The target is cathepsin F, a cysteine protease from Rhabditida, identified by orthology to an S. mansoni protein. The sequence used may cover only one domain.

Target sequence: MTVQERVFIKNYSMLSTNEDIIADWIAANGPATFGMNVTKAMYSYRSGVFSPSKEDCEKHSLGSHALTFIGYGTENGQPFWLVKNSWGSQWGQNGFFKLQRGQNVCGLANTVVGPIIV

The site spans helices, strands and loops, and mixes aromatic and aliphatic side chains with polar groups. The design is a 74-residue minibinder.

Starting sequence: MRKIVLVDPDVDVEALRERLADRPDVEIVPIPPDASPEEAFELERRLFEEGDVFHAQASPDGKGFMIFGPAELR

Computed backbone of the complex, before any changes:
């Protein structure tokens, strides 16, 4: 398969909707794309584990947004995903944020797929 | 369906255009480096209505590009 074919062939598998399985996949394979409902509070995120309520995700959604899981961890007992955003390096933690892991927050586990490298 | 590559602000867009030069069916749309989060998100939302949206980031080694997608929205 050529680099050109890999860029735009739909040759990804939707990963599990189980966040523990997704985490294992990322540890073994590298970054994966996901989608989530965005809330207004996300625009002003600066630090910590972003933990929007189910109500905010459902009733105050600004729409779905594609993001990238880079890694995962735990902070003060709180599981999180390390996520790269596409809003520039001035947003968040140098363009990254920590997102609550384990509760399918804002639908984050529904559409996880791996990347194509060009 | 249109294939749209939305490019992160910190990516070398001209290098990406060169890597994709043999794919004239792909439209490359850079996120402006000075866009606010709101402006970047609004651009993404509009593009999702227009076609299949892929996202481009620099590869971890800085020598290539990761293309993600198409994102599935609900």
């Amino acid at each position: 398969m050529t680099v050109q074919e890999r860029v735009f062939i739909k040759n990804y598998s939707m990963l599990s909707t189980n966040e523990d399985i997704i985490a294992d996949w990322i540890a073994a394979n590298g970054p994966a794309t996901f989608g989530m409902n965005v809330t207004k509070a996300m625009y002003s995120y600066r630090s910590g584990v972003f933990s929007p309520s189910k109500e905010d995700c459902e009733k105050h959604s600004l729409g779905s947004h594609a993001l990238t899981f880079i890694g995962y961890g735990t902070e003060n007992g709180q599981p999180f995903w390390l996520v790269k955003n596409s809003w520039g390096s001035q947003w968040g933690q140098n363009g990254f944020f920590k997102l609550q892991r384990g509760q399918n927050v804002c639908g984050l586990a529904n559409t996880v797929v791996g990347p194509i490298i060009v | 369906m249109r294939k749209i590559v939305l490019v992160d602000p910190d990516v070398d867009v001209e290098a990406l255009r060169e890597r994709l030069a043999d794919r004239p069916d792909v439209e490359i749309v850079p996120i402006p480096p000075d866009a606010s989060p709101e402006e970047a998100f609004e651009l993404e939302r509009r593009l999702f209505e227009e076609g299949d949206v892929f996202h481009a980031q620099a590869s971890p080694d800085g020598k290539g590009f990761m293309i993600f997608g198409p994102a599935e929205l609900r």

All structures and effects on binding described here are inferred by computation, not measured. Each step edits the parent, meaning the best binder so far, and is compared with it. Edits carry forward only when they yield a new parent.

## Step 1

The edits are aspartate 22 to valine and phenylalanine 41 to methionine. Predicted affinity is about the same. Loop residue 22 gives up a marginal contact with target Gln4. On the binder's second helix, Met41 keeps target Val38, Tyr43, His65 and Trp87 but loses Leu62, Gly63 and Ser64, and the pose shifts. A flexible hydrophobic chain seems an adequate substitute for the ring.

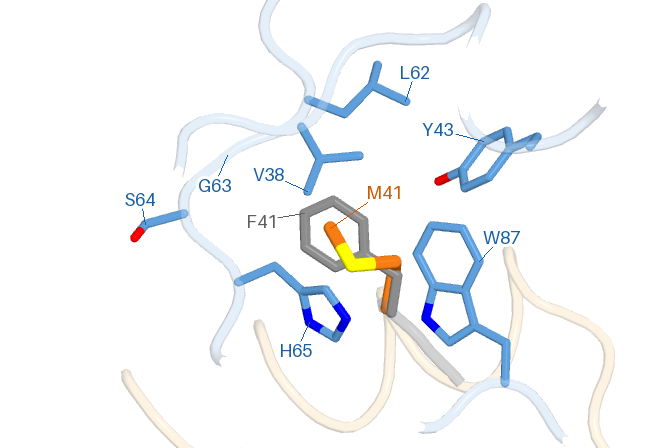
Phenylalanine 41 (gray) to methionine (orange), with target residues including Tyr43, His65 and Trp87 in blue. These views use one predicted model apiece and draw its polar contacts as dashes; the text counts only contacts that most of the models share.

## Step 2

Changing proline 37 to leucine and glutamate 44 to phenylalanine is predicted to impair binding. In the parent's second helix, Pro37 rests against target Tyr43, Trp87 and Trp91, while Glu44 hydrogen-bonds to target His65 and the Ala66 backbone. The variant cannot be placed reliably, so crowding and lost hydrogen bonds are only possible explanations.

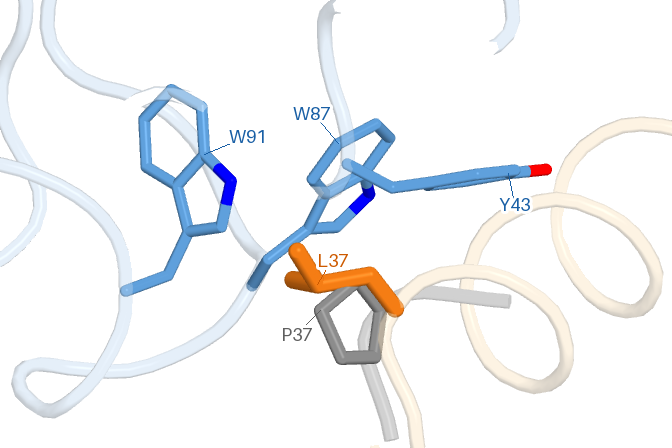
Proline 37 to leucine, overlaid on the parent's pose beside target Tyr43, Trp87 and Trp91.

## Step 3

Two loop edits, aspartate 10 to glutamate and valine 26 to isoleucine, leave predicted affinity essentially unchanged. Both preserve their chemistry and contacts: Glu10 still grazes target Lys84, and Ile26 still leans on target Phe8.

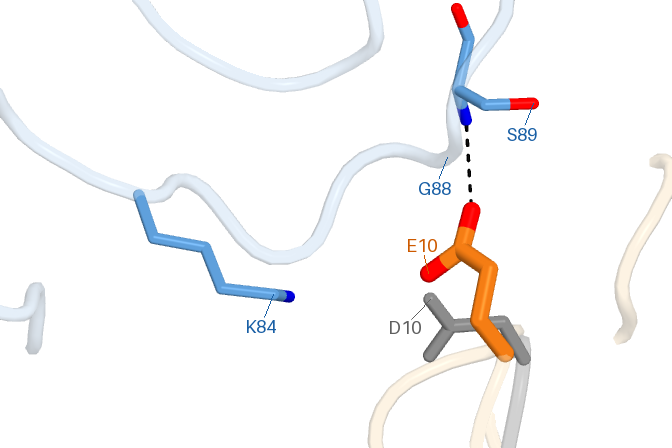
Aspartate 10 to glutamate, with target Lys84, Gly88 and Ser89.

## Step 4

With arginine 23 to lysine and glutamine 57 to methionine, predicted affinity holds level. Loop residue 23 loses its packing against target Phe8. On the binder's third strand, Met57 trades a hydrogen bond to target Thr68 for packing against Thr68, Ile70 and Lys84. The gains and losses may cancel.

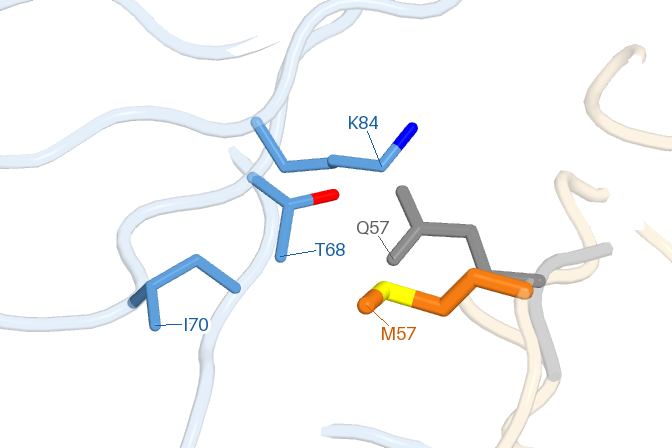
Glutamine 57 to methionine, with target Thr68, Ile70 and Lys84.

## Step 5

This step pairs proline 37 to leucine with phenylalanine 68 to tyrosine. Predicted affinity is lower. The parent's Phe68, on the fourth strand, lies against target Pro31, Ala32, Thr33, Thr68 and Pro115, but the variant yields no dependable pose. Sharing Leu37 with step 2 casts suspicion on that residue without isolating it.

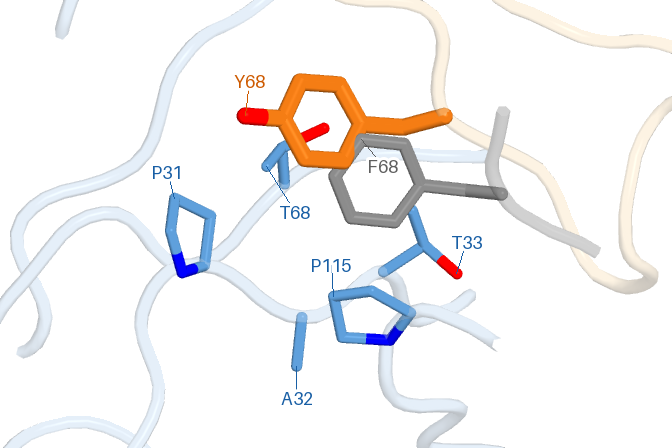
Phenylalanine 68 to tyrosine, with target Pro31, Ala32, Thr33, Thr68 and Pro115.

## Step 6

Editing lysine 3 to phenylalanine and phenylalanine 54 to tryptophan makes little difference to predicted binding. On the binder's first strand, residue 3 leaves target Phe8 and only brushes Arg6. On its third, the larger Trp54 keeps target Phe8 and reaches Ile9. The added aromatic surface brings no apparent net benefit.

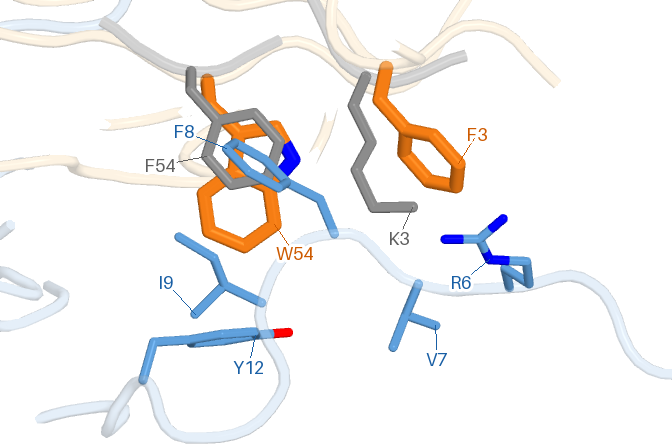
Phenylalanine 54 to tryptophan and lysine 3 to phenylalanine, near target Arg6, Phe8 and Ile9.

## Step 7

The single edit phenylalanine 41 to leucine leaves predicted affinity close to the parent's. Of the broad target patch under the ring, Leu41 retains only Leu62 and His65. The contacts do not explain why losing so much packing costs so little.

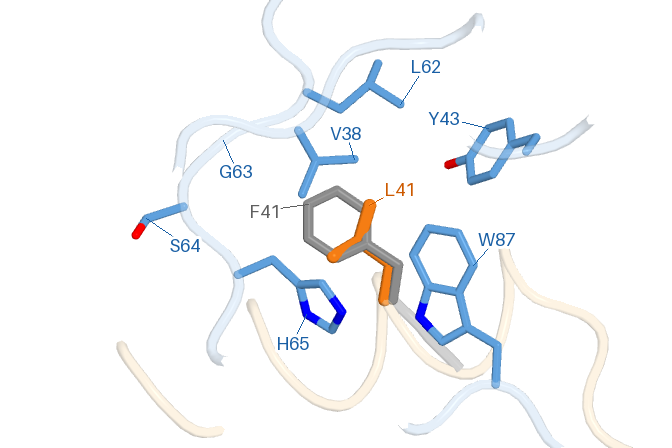
Phenylalanine 41 to leucine, near target Tyr43, Leu62, His65 and Trp87.

## Step 8

Phenylalanine 54 to tyrosine and phenylalanine 65 to arginine are together predicted to be neutral. Tyr54 stays against target Phe8 and adds a hydrogen bond to its backbone, while binder Arg19 loses one to target Val118. Loop residue Arg65 keeps the main-chain hydrogen bond to target Val118, which needs no particular side chain.

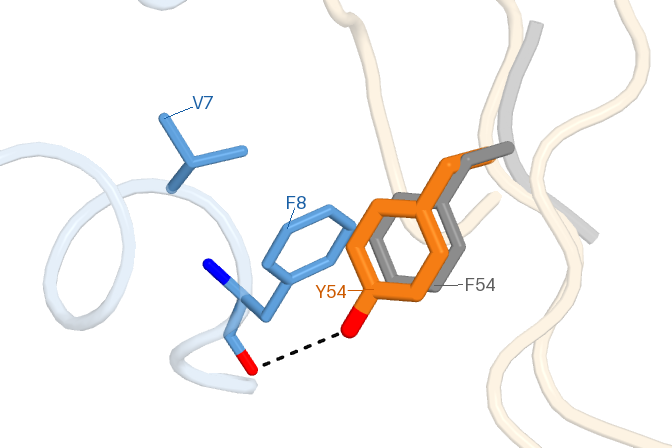
Phenylalanine 54 to tyrosine, with target Val7 and Phe8.

## Step 9

Changing glutamate 38 to histidine has no clear effect on predicted affinity. From the binder's second helix, His38 maintains packing with target Tyr43 and adds a hydrogen bond to it. That bond may merely replace one with water.

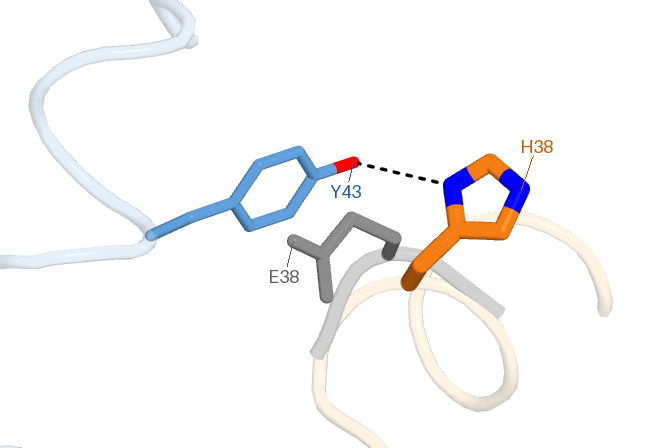
Glutamate 38 to histidine, with target Tyr43.

## Step 10

The edits lysine 3 to methionine and proline 37 to asparagine are predicted to impair binding. In the parent, Lys3 meets target Phe8, and Pro37 meets target Tyr43, Trp87 and Trp91. The variant's placement is uncertain. Polar asparagine may suit those rings poorly, though Met3 could also contribute.

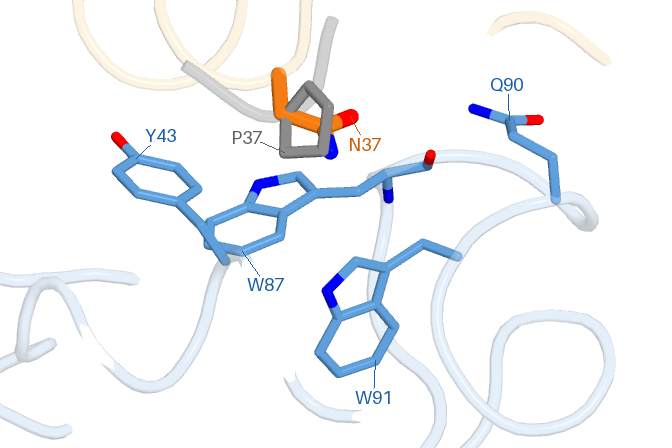
Proline 37 to asparagine, with target Tyr43, Trp87, Gln90 and Trp91.

## Step 11

After phenylalanine 65 to arginine and glutamate 72 to aspartate, predicted affinity is much as before. Arg65 again holds the backbone bond to target Val118, while the shorter loop residue Asp72 loses faint contacts with target Met14 and Thr111. The pose moves, and binder Arg45 gains a hydrogen bond to the target's Leu62 backbone, perhaps offsetting contacts lost at target Phe8.

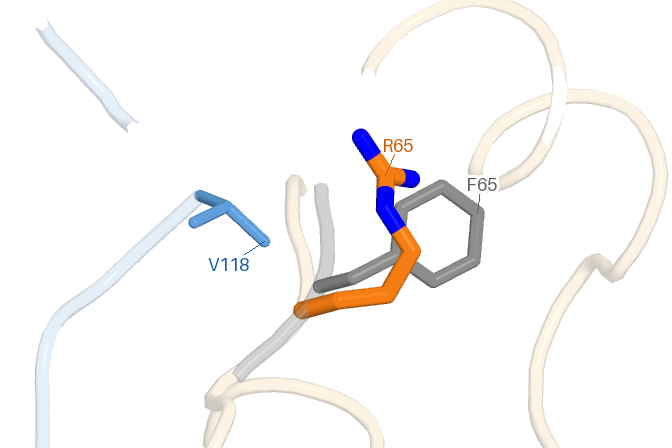
Phenylalanine 65 to arginine, with target Val118.

## Step 12

Combining arginine 23 to tyrosine with phenylalanine 68 to tyrosine scarcely changes predicted binding. Tyr23 loses target Phe8 and finds no lasting partner. Tyr68 keeps target Thr33, Thr68 and Pro115 but releases Pro31 and Ala32. Its tolerance here points further toward Leu37 as the problem in step 5.

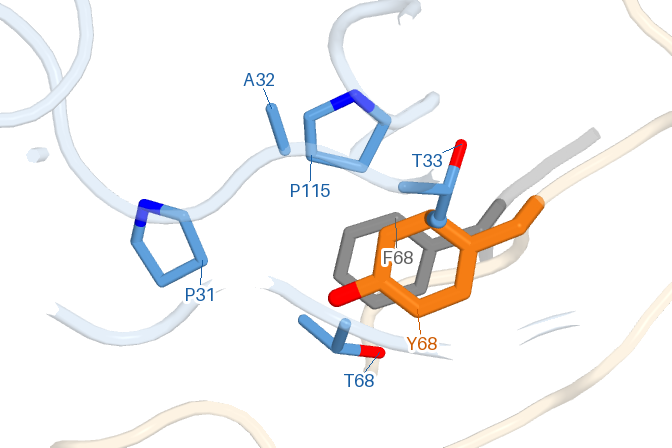
Phenylalanine 68 to tyrosine, near target Pro31, Thr33, Thr68 and Pro115.

## Step 13

The edits are glycine 69 to serine and alanine 71 to proline. Predicted affinity is higher, and this design becomes the parent. On the fourth strand, Ser69 turns a glancing contact with target Tyr12 into packing. In the following loop, Pro71 settles against target Gly35, Ala66 and Thr111, where alanine only skimmed Ala66. Both edits may fill space and restrain the backbone, but their contributions cannot be separated.

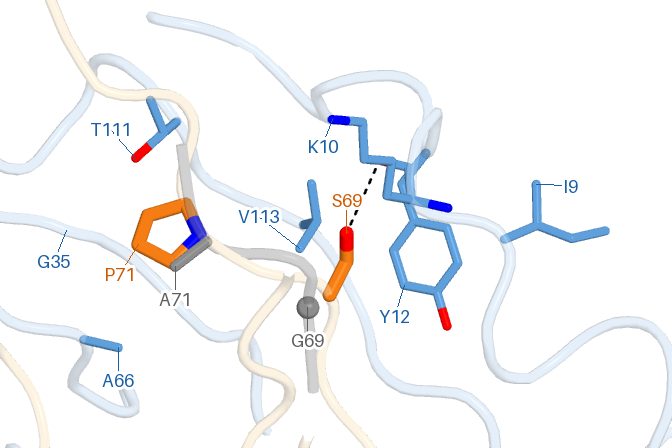
Glycine 69 to serine and alanine 71 to proline, near target Tyr12, Gly35, Ala66 and Thr111.

## Step 14

With alanine 40 to glycine and proline 70 to isoleucine, predicted affinity is lower. Ile70 reaches target Phe34, Gly35 and Ala66 from a loop position lacking stable contact in this parent. However, Gly40 loses target Trp87, and binder Phe41 loses target Tyr43 and Trp87. Removing a methyl group and loosening the second helix may outweigh the new packing.

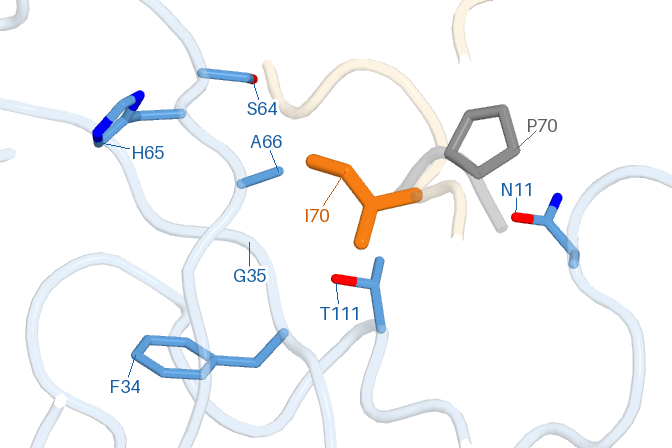
Proline 70 to isoleucine, near target Phe34, Gly35 and Ala66.

## Step 15

Changing proline 37 to alanine is predicted to improve binding, and the edit carries forward. Ala37 keeps target Tyr43 and Trp87 while releasing Trp91. Elsewhere, binder Ser69 gains a hydrogen bond to target Lys10, and binder Phe68 changes some partners. A small, helix-friendly residue may seat better against the rings, consistent with the poorer predictions for variants carrying the larger leucine or asparagine.

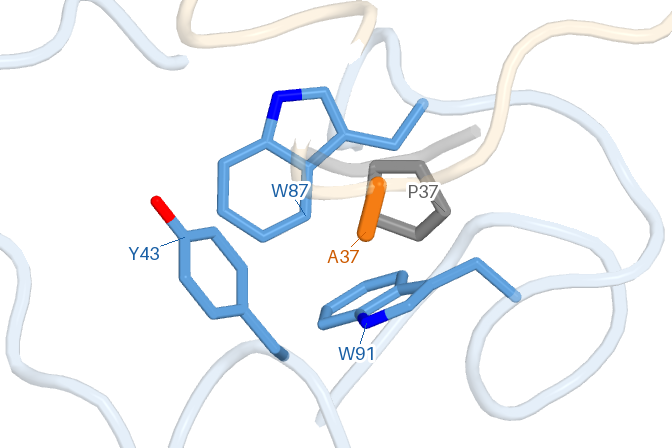
Proline 37 to alanine, with target Tyr43, Trp87 and Trp91.

## Step 16

The edit serine 59 to threonine lowers predicted affinity. This loop position touches target Ile117 either way, but farther off, binder Pro9, Ile31 and Phe41 lose target Gly88, Ser86 and Tyr43, respectively. The branched side chain may nudge the binder aside, although other contacts form and the cause is unclear.

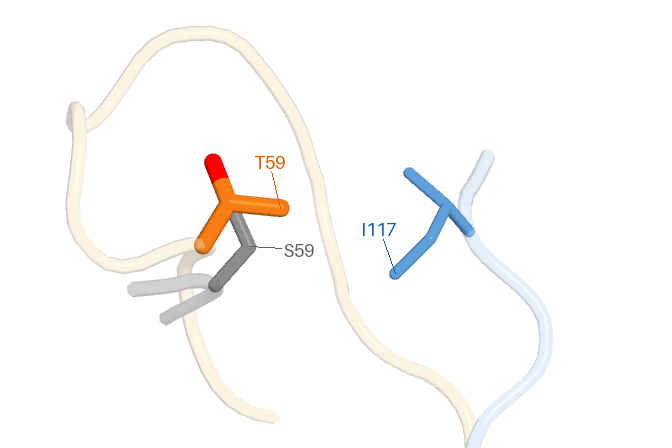
Serine 59 to threonine, with target Ile117.

## Step 17

Editing histidine 55 to glutamine is predicted to impair binding. Both side chains meet target Ala66 from the binder's third strand. Among mixed changes elsewhere, binder Pro9 loses target Gly88 and binder Phe54 loses target Lys10. The rigid ring may position its surroundings better than a flexible amide, but the local contact does not explain the result.

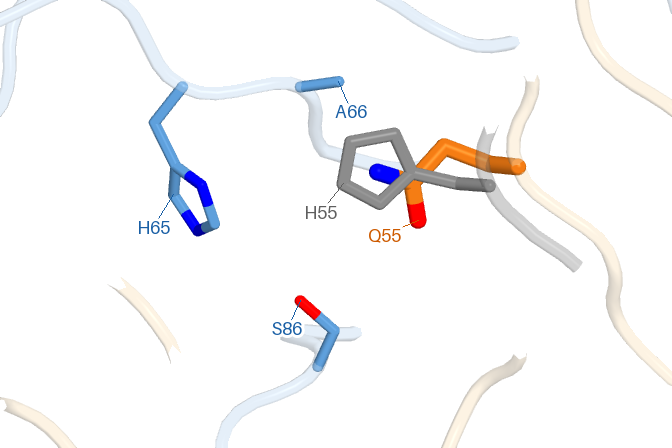
Histidine 55 to glutamine, with target His65, Ala66 and Ser86.

## Step 18

Here histidine 55 to glutamine accompanies glycine 64 to serine, and predicted affinity is lower. Gln55 still meets target Ala66, while loop residue Ser64 grazes target Ile117 as well as Val118. Given step 17, Gln55 could account for the decline, and Ser64 does not rescue it.

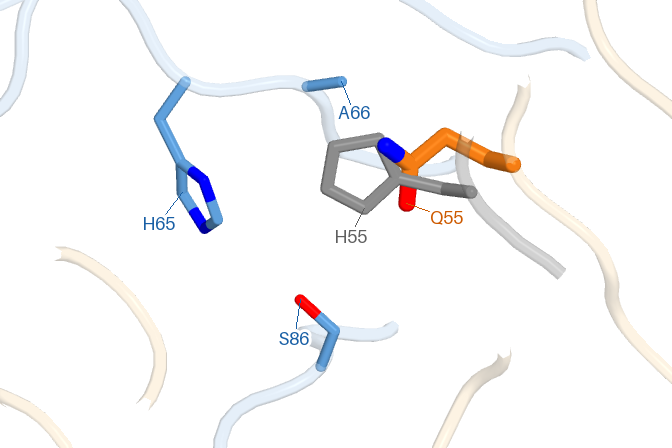
Histidine 55 to glutamine, beside target His65, Ala66 and Ser86.

## Step 19

Two loop edits, aspartate 8 to alanine and phenylalanine 65 to arginine, give higher predicted affinity and a new parent. Ala8 stays against target Ser86 but gives up the salt bridge to Lys84. Arg65 loses the backbone bond to target Val118 and lies along both Ile117 and Val118. The pose shifts, and binder Arg45 hydrogen-bonds to the target's Leu62 backbone. This reseating may explain the gain. Arg65 appeared in neutral pairs on an earlier parent, so neither edit can take sole credit.

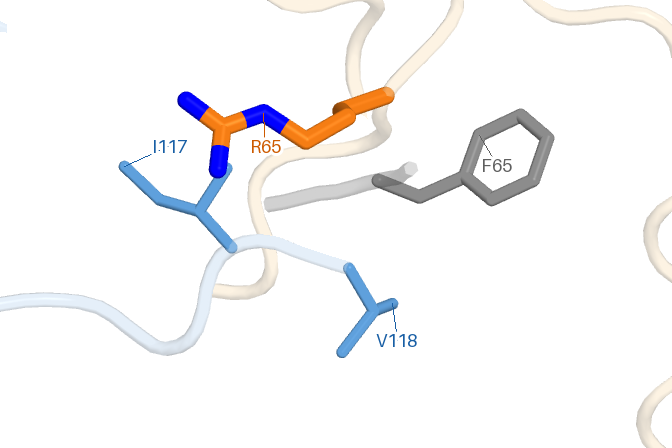
Phenylalanine 65 to arginine, with target Ile117 and Val118.

## The resulting design

The design from step 19 is the best overall, with far higher predicted affinity than the start. It carries Ala8, Ala37, Arg65, Ser69 and Pro71, and its interface is modelled with confidence.

Final sequence: MRKIVLVAPDVDVEALRERLADRPDVEIVPIPPDASAEEAFELERRLFEEGDVFHAQASPDGKGRMIFSPPELR

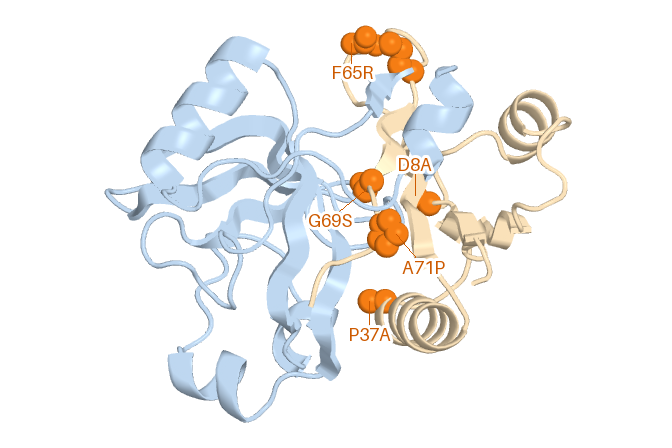
The final complex, with the target pale blue, the binder pale orange and side chains that differ from the start as orange spheres.

## What the target wants

The predictions favor a helix that presents small side chains to target Tyr43 and Trp87, with alanine at binder positions 37 and 40. Beside them, binder Phe41 covers a broad patch, though methionine and leucine are tolerated. Binder Glu44 and Arg45 supply hydrogen bonds to target His65 and the Leu62 backbone. Around target Phe8, the models favor largely hydrophobic cover from binder Val5, Leu20, Val26 and an aromatic residue at 54.

The binder's fourth strand pairs with the target's backbone. In the final model, binder Met66 and Phe68 bond to target Val118 and Ile116, roles held at the start by binder Phe65 and Ile67, so the pairing appears able to slide. Serine at binder position 69 with proline at 71 is favored, although Pro71 is not among the final model's main contacts. Alanine at 8 with arginine at 65 is likewise favored as a pair, with binder Asp10 forming the final salt bridge to target Lys84.

The predictions argue against glutamine in place of binder His55 and threonine in place of Ser59. Less certainly, because the evidence comes from paired edits, they disfavor leucine or asparagine at 37, and glycine at 40 combined with isoleucine at 70. An added hydrogen bond or a larger side chain often leaves predicted affinity unchanged, so the fit of the whole interface seems to matter more than any one new contact.